# Designing a minibinder against ribosomal protein bL9

The target is large ribosomal subunit protein bL9 from Pseudomonas syringae pv. tomato.

Target sequence: MQLILLEKVANLGNLGDKVNVKAGYGRNYLLPYGKATAATAANVAAFEERRAELEKLAADKKASAETRAAQLAELEVTITATAGDEGKLFGSIGTHDIADALTASGVEVAKSEVRLPNGTIRNVGEFDVAVHLHSDVEATVRVVVVAA

Starting binder sequence: SSEIYRELLAAARQALAKLQATDDPRRAERLFKLIMRMLEAQTDPRFRAEVEELRRQLMEAMRAAQ

All structures here are predicted, and every binding outcome is computed from them rather than measured.

## Mutant 1: S1K and I4E

In the starting binder, the first reference, S1 makes a backbone hydrogen bond to target D60, and I4 in helix 1 rests against target D60 and A63. What do S1K and I4E do together?

Result: The mutant ranks far worse, with no reliable placement on the target. Glutamate may be repelled by target D60, though the two changes cannot be separated.

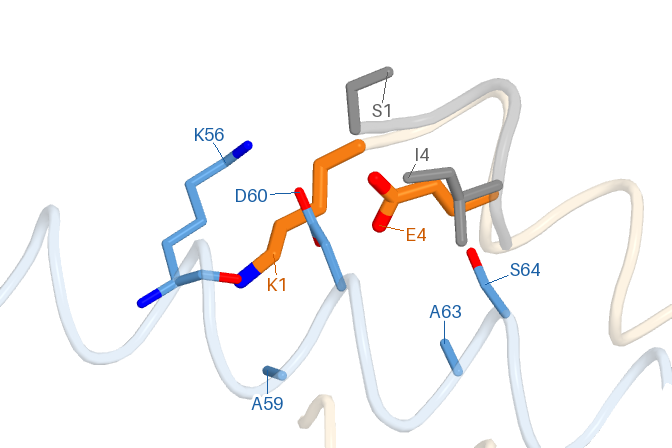
S1K and I4E overlaid on the reference pose near target D60 and A63, with old side chains gray, new ones orange and target residues blue. These views use one predicted model apiece and draw its polar contacts as dashes; some don't hold up in repeat predictions, and the text doesn't count them.

## Mutant 2: I4P

What happens when I4P alone replaces the isoleucine lying against target D60 and A63?

Result: Binding is predicted to be weaker, and the binder's position becomes uncertain. This design may need the larger side chain's packing or tolerate proline's rigid backbone poorly.

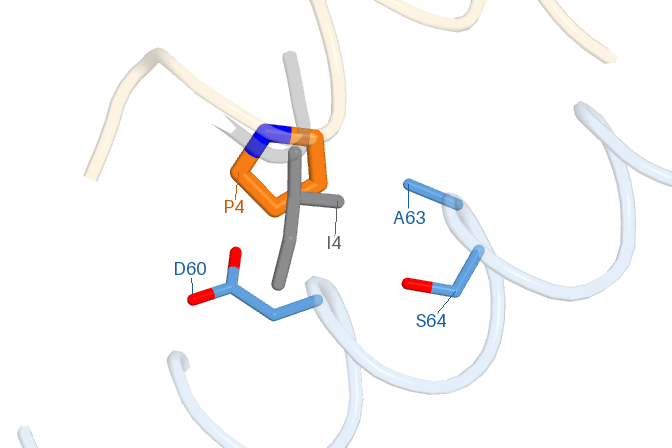
I4P beside target D60, A63 and S64.

## Mutant 3: Y5M

Binder Y5, in helix 1, touches target A63 and hydrogen-bonds to the backbone of target A59. How does Y5M fare?

Result: The change is expected to hurt greatly, and no clear binding mode emerges. Methionine is hydrophobic but lacks a hydroxyl, suggesting that this reference relies on tyrosine's hydrogen bond or ring.

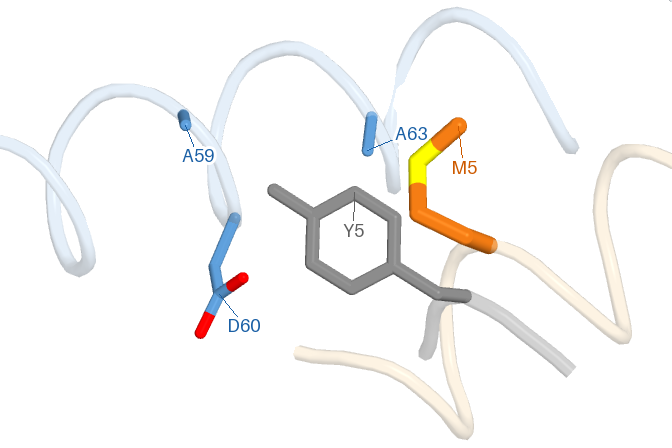
Y5M beside target A59, D60 and A63.

## Mutant 4: Y5Q

Y5Q puts an amide where tyrosine meets target A59 and A63. What follows?

Result: This mutant ranks far worse and has no dependable pose. Glutamine can form hydrogen bonds, but probably cannot match the ring's reach and packing.

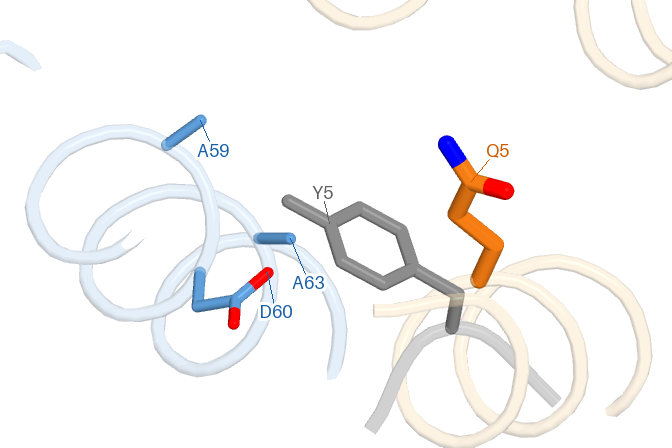
Y5Q near target A59, D60 and A63.

## Mutant 5: Y5F and R27M

Y5F removes the hydroxyl from the residue bonded to target A59, while R27M replaces a helix 2 arginine salt-bridged to target E74. How does the pair rank?

Result: It ranks far worse, leaving the docking unresolved. Losing either polar interaction could be responsible.

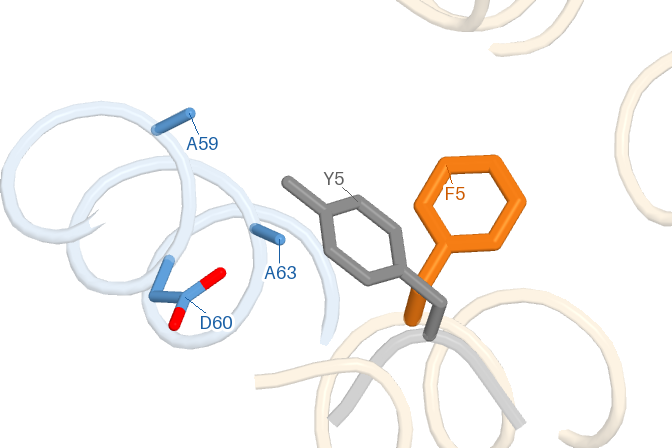
Y5F overlaid on the reference pose near target A59, D60 and A63.

## Mutant 6: L34F and R55M

Binder L34 in helix 2 lies against target E66, while R55 in helix 3 has no consistent target contact. What comes of L34F with R55M?

Result: Much weaker binding is predicted, without a settled pose. The bulky ring may crowd the interface, although R55M could also contribute.

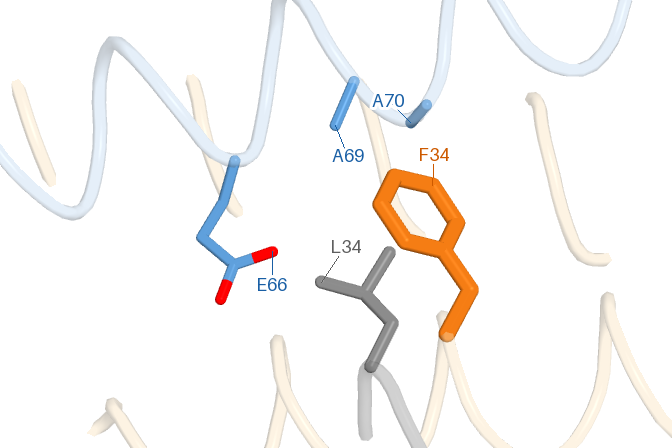
L34F overlaid on the reference pose near target E66, A69 and A70.

## Mutant 7: Y5E

What if Y5E swaps the tyrosine contacting target A59 and A63 for an acid?

Result: The change is expected to hurt badly, and the binder cannot be placed reliably. A carboxylate likely suits neither these alanines nor the neighboring target D60.

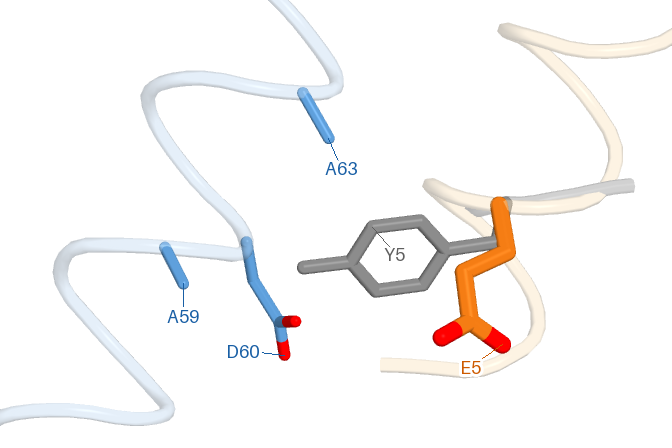
Y5E overlaid on the reference pose near target A59, D60 and A63.

## Mutant 8: Y5I and E7T

Binder Y5 contacts target A59 and A63, and E7, also in helix 1, grazes target T67. How do Y5I and E7T fare?

Result: Together they rank far worse, with no clear docking. Tyrosine's hydrogen bond is no longer possible, and two beta-branched residues may also weaken the helix.

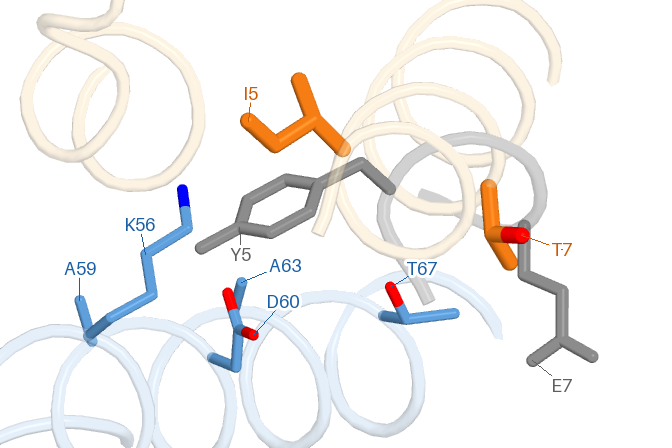
Y5I and E7T near target A59, A63 and T67.

## Mutant 9: E7L and R30H

Binder E7 only brushes target T67, whereas R30 in helix 2 touches target A73 and forms a salt bridge with target E74. What is the effect of E7L with R30H?

Result: The mutant is predicted to bind much more weakly, and its placement is uncertain. Shorter, mostly neutral histidine probably cannot keep the salt bridge, but E7L may share the blame.

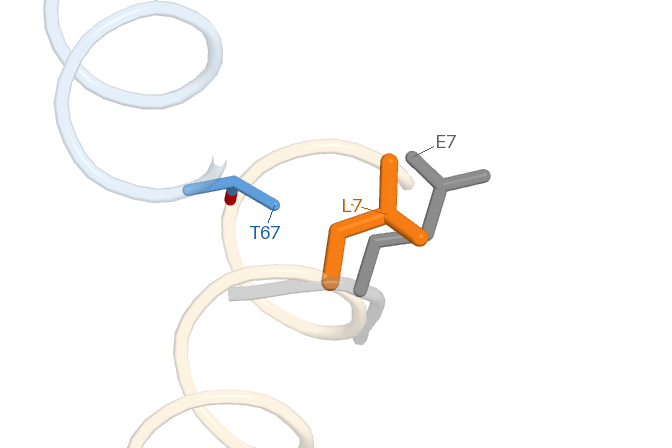
E7L overlaid on the reference pose near target T67.

## Mutant 10: K18R

Binder K18 in helix 1 leans against target E74. What does K18R, which keeps the positive charge, do?

Result: It ranks worse and yields no trustworthy pose. The contacts do not explain why.

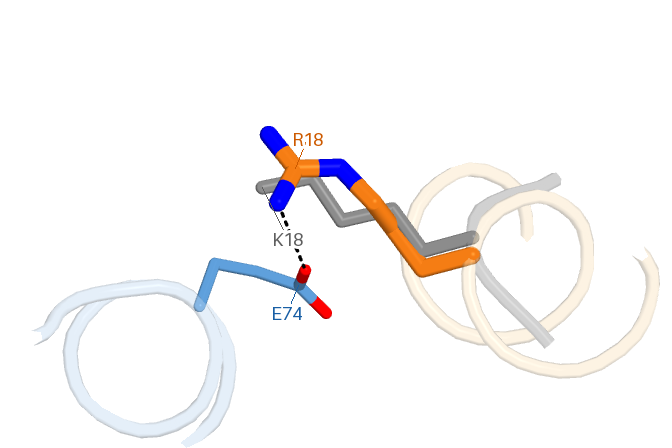
K18R beside target E74.

## Mutant 11: I4K and A28M

Binder I4 touches target D60 and A63, while A28 in helix 2 has no regular target partner. How do I4K and A28M compare with the reference?

Result: The pair ranks better and becomes the new reference. K4 lies against target D60, where positive charge plausibly helps, and M28 makes no lasting contact, but neither change is tested alone.

Binder A15 and L19 now touch target E74, and K18 takes over from R27 as its salt-bridge partner. The hydrogen bonds from binder Y5 to target A59 and from binder L8 to target T67 disappear.

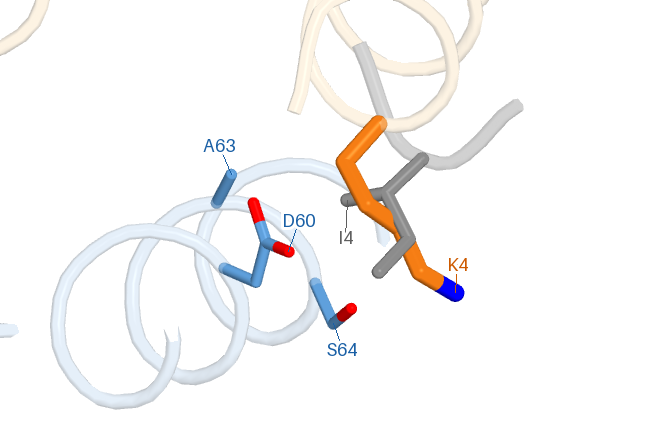
I4K beside target D60, A63 and S64.

## Mutant 12: Y5M and R27F

In this reference, Y5 has no consistent target contact, and R27 hydrogen-bonds to the backbone of target E74. What do Y5M and R27F do?

Result: They are expected to hurt severely, and no definite pose emerges. Phenylalanine offers neither arginine's charge nor its side-chain hydrogen bonds, a plausible cause that this pair does not isolate.

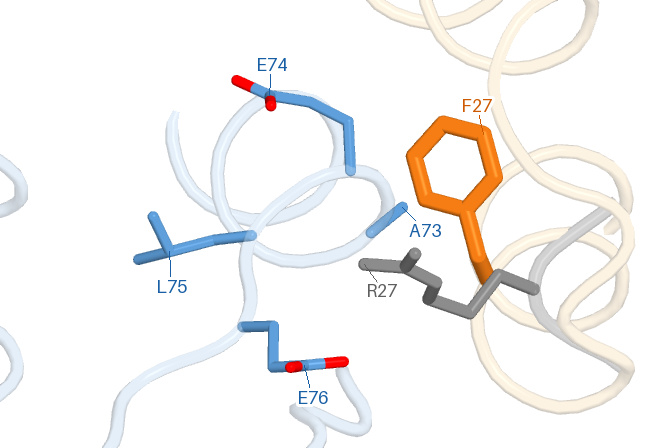
R27F overlaid on the reference pose near target A73, E74, L75 and E76.

## Mutant 13: Y5M and E40D

Neither binder Y5 nor E40 in helix 2 steadily engages the target. What happens when Y5M comes with E40D?

Result: The mutant is predicted to bind more tightly, and both changes enter the reference. The binder shifts, with M5 settling against target A59 and A63 and D40 making no regular contact. Binder R27 regains its salt bridge with target E74, and M38 meets target A70. Binder L8 leaves target T67, while A15 and L19 leave target E74.

Methionine may suit the alanine patch once the binder no longer uses tyrosine's hydrogen bond, though E40D could also matter.

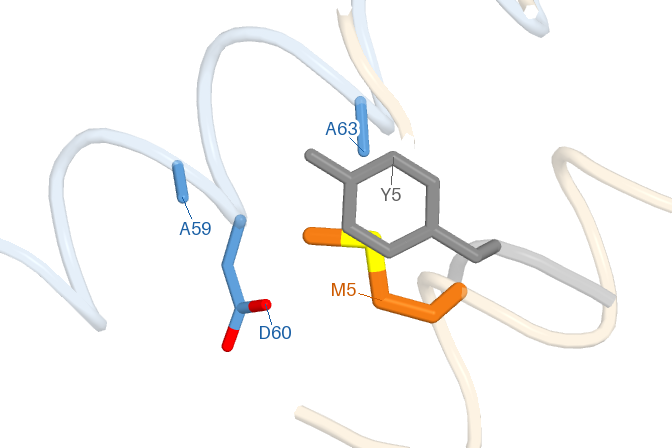
Y5M near target A59, D60 and A63.

## Mutant 14: M5E and M28R

Binder M5 covers target A59 and A63, and M28 has no stable target partner. How do M5E and M28R rank?

Result: They rank worse. E5 holds no steady contact, and binder L8 loses target A63. This happens despite new hydrogen bonds from binder K4 to target S64 and from K18 to the backbone of target A70, and a contact between binder A11 and target T67. Lost hydrophobic packing probably outweighs these gains, though M28R's role is unknown.

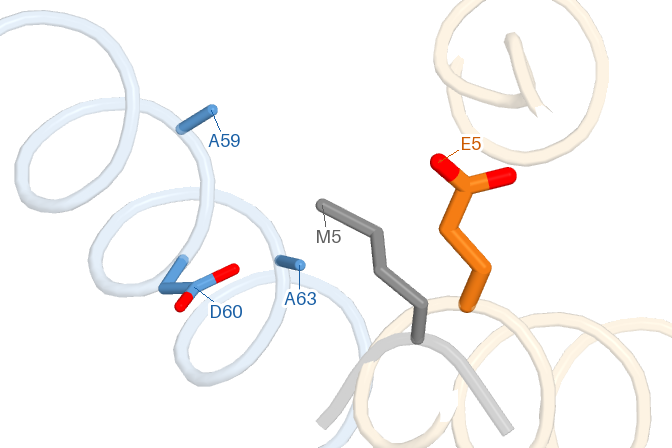
M5E beside target A59, D60 and A63.

## Mutant 15: L31E

Binder L31 in helix 2 makes only glancing contact with target E74. What does L31E do?

Result: Far weaker binding is predicted, with no reliable docking. The new acid may repel target E74 or disturb the binder's own hydrophobic packing.

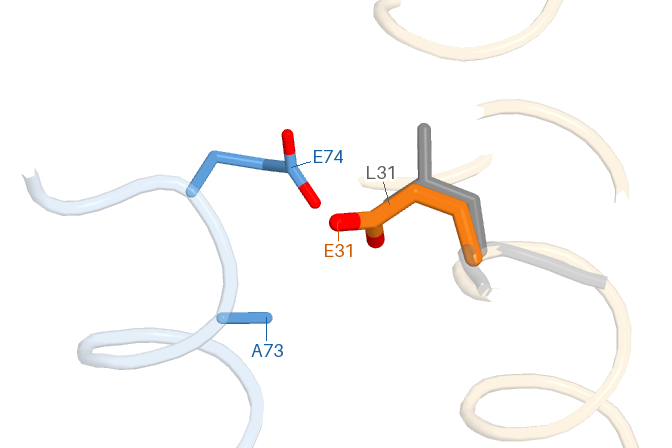
L31E overlaid on the reference pose near target A73 and E74.

## Mutant 16: R37Q

Binder R37 in helix 2 lies along target E66 and forms a salt bridge with it. How does R37Q fare?

Result: This single change ranks far worse and leaves the pose undetermined. Glutamine is shorter and neutral, so arginine's charge and reach appear important.

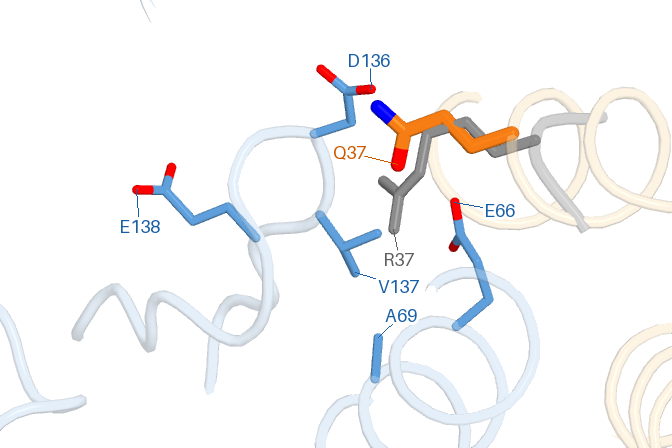
R37Q near target E66, A69, V137 and E138.

## Mutant 17: K4P

Binder K4, near the start of helix 1, rests against target D60. What is the effect of K4P?

Result: The change is expected to help and is kept. P4 still touches target D60, so the contacts do not explain the gain. Proline often fits a helix's first turn and may steady this one. Since I4P ranks worse in the starting binder, any benefit seems to depend on the surrounding sequence or pose.

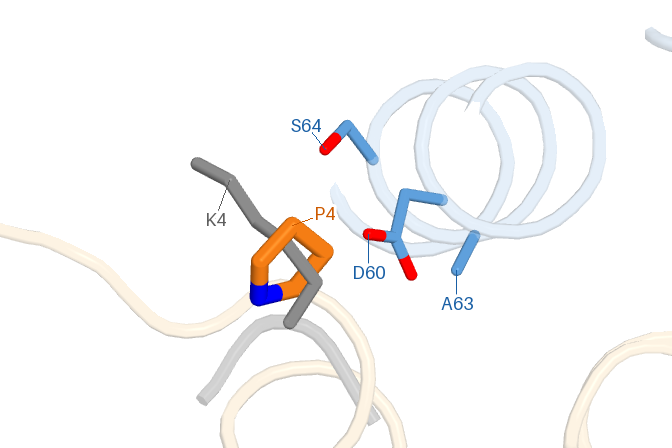
K4P beside target D60, A63 and S64.

## The final design

Mutant 17 is the best overall and ranks far better than the start, with a confidently predicted interface. Relative to the starting binder, it carries I4P, Y5M, A28M and E40D.

Final sequence: SSEPMRELLAAARQALAKLQATDDPRRMERLFKLIMRMLDAQTDPRFRAEVEELRRQLMEAMRAAQ

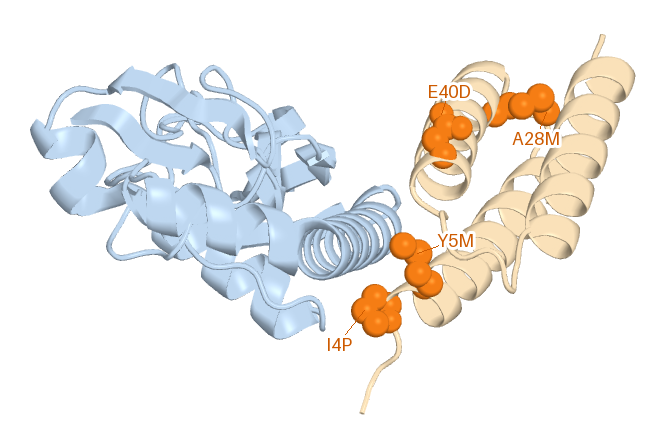
The final complex, with the target pale blue, the binder pale orange and side chains that differ from the start as orange spheres.

## What this target wants from a binder

The predictions favor hydrophobic side chains over the alanines of the target helix: binder M5 on target A59 and A63, L8 on target A63 and nearby E66, and L34 and M38 on target A70. They also favor arginines facing its glutamates, with binder R37 paired to target E66 and R27 to target E74. The evidence is most direct for R37, because R27 is only changed in pairs, and L8 and M38 are never varied.

At the start of helix 1, preferences depend on context. Proline at binder position 4 and methionine at position 5 belong to the best design, yet each ranks worse alone in the starting binder, so a rejected change can merit another try once other positions have changed.

Designs rank worse when they put glutamate at binder positions 4, 5 or 31, near target D60 or E74, or replace the arginines at 27, 30 or 37. Arginine at 18 is also disfavored in the starting binder, as is possibly phenylalanine at 34. Several of these warnings come from paired changes and are correspondingly less certain.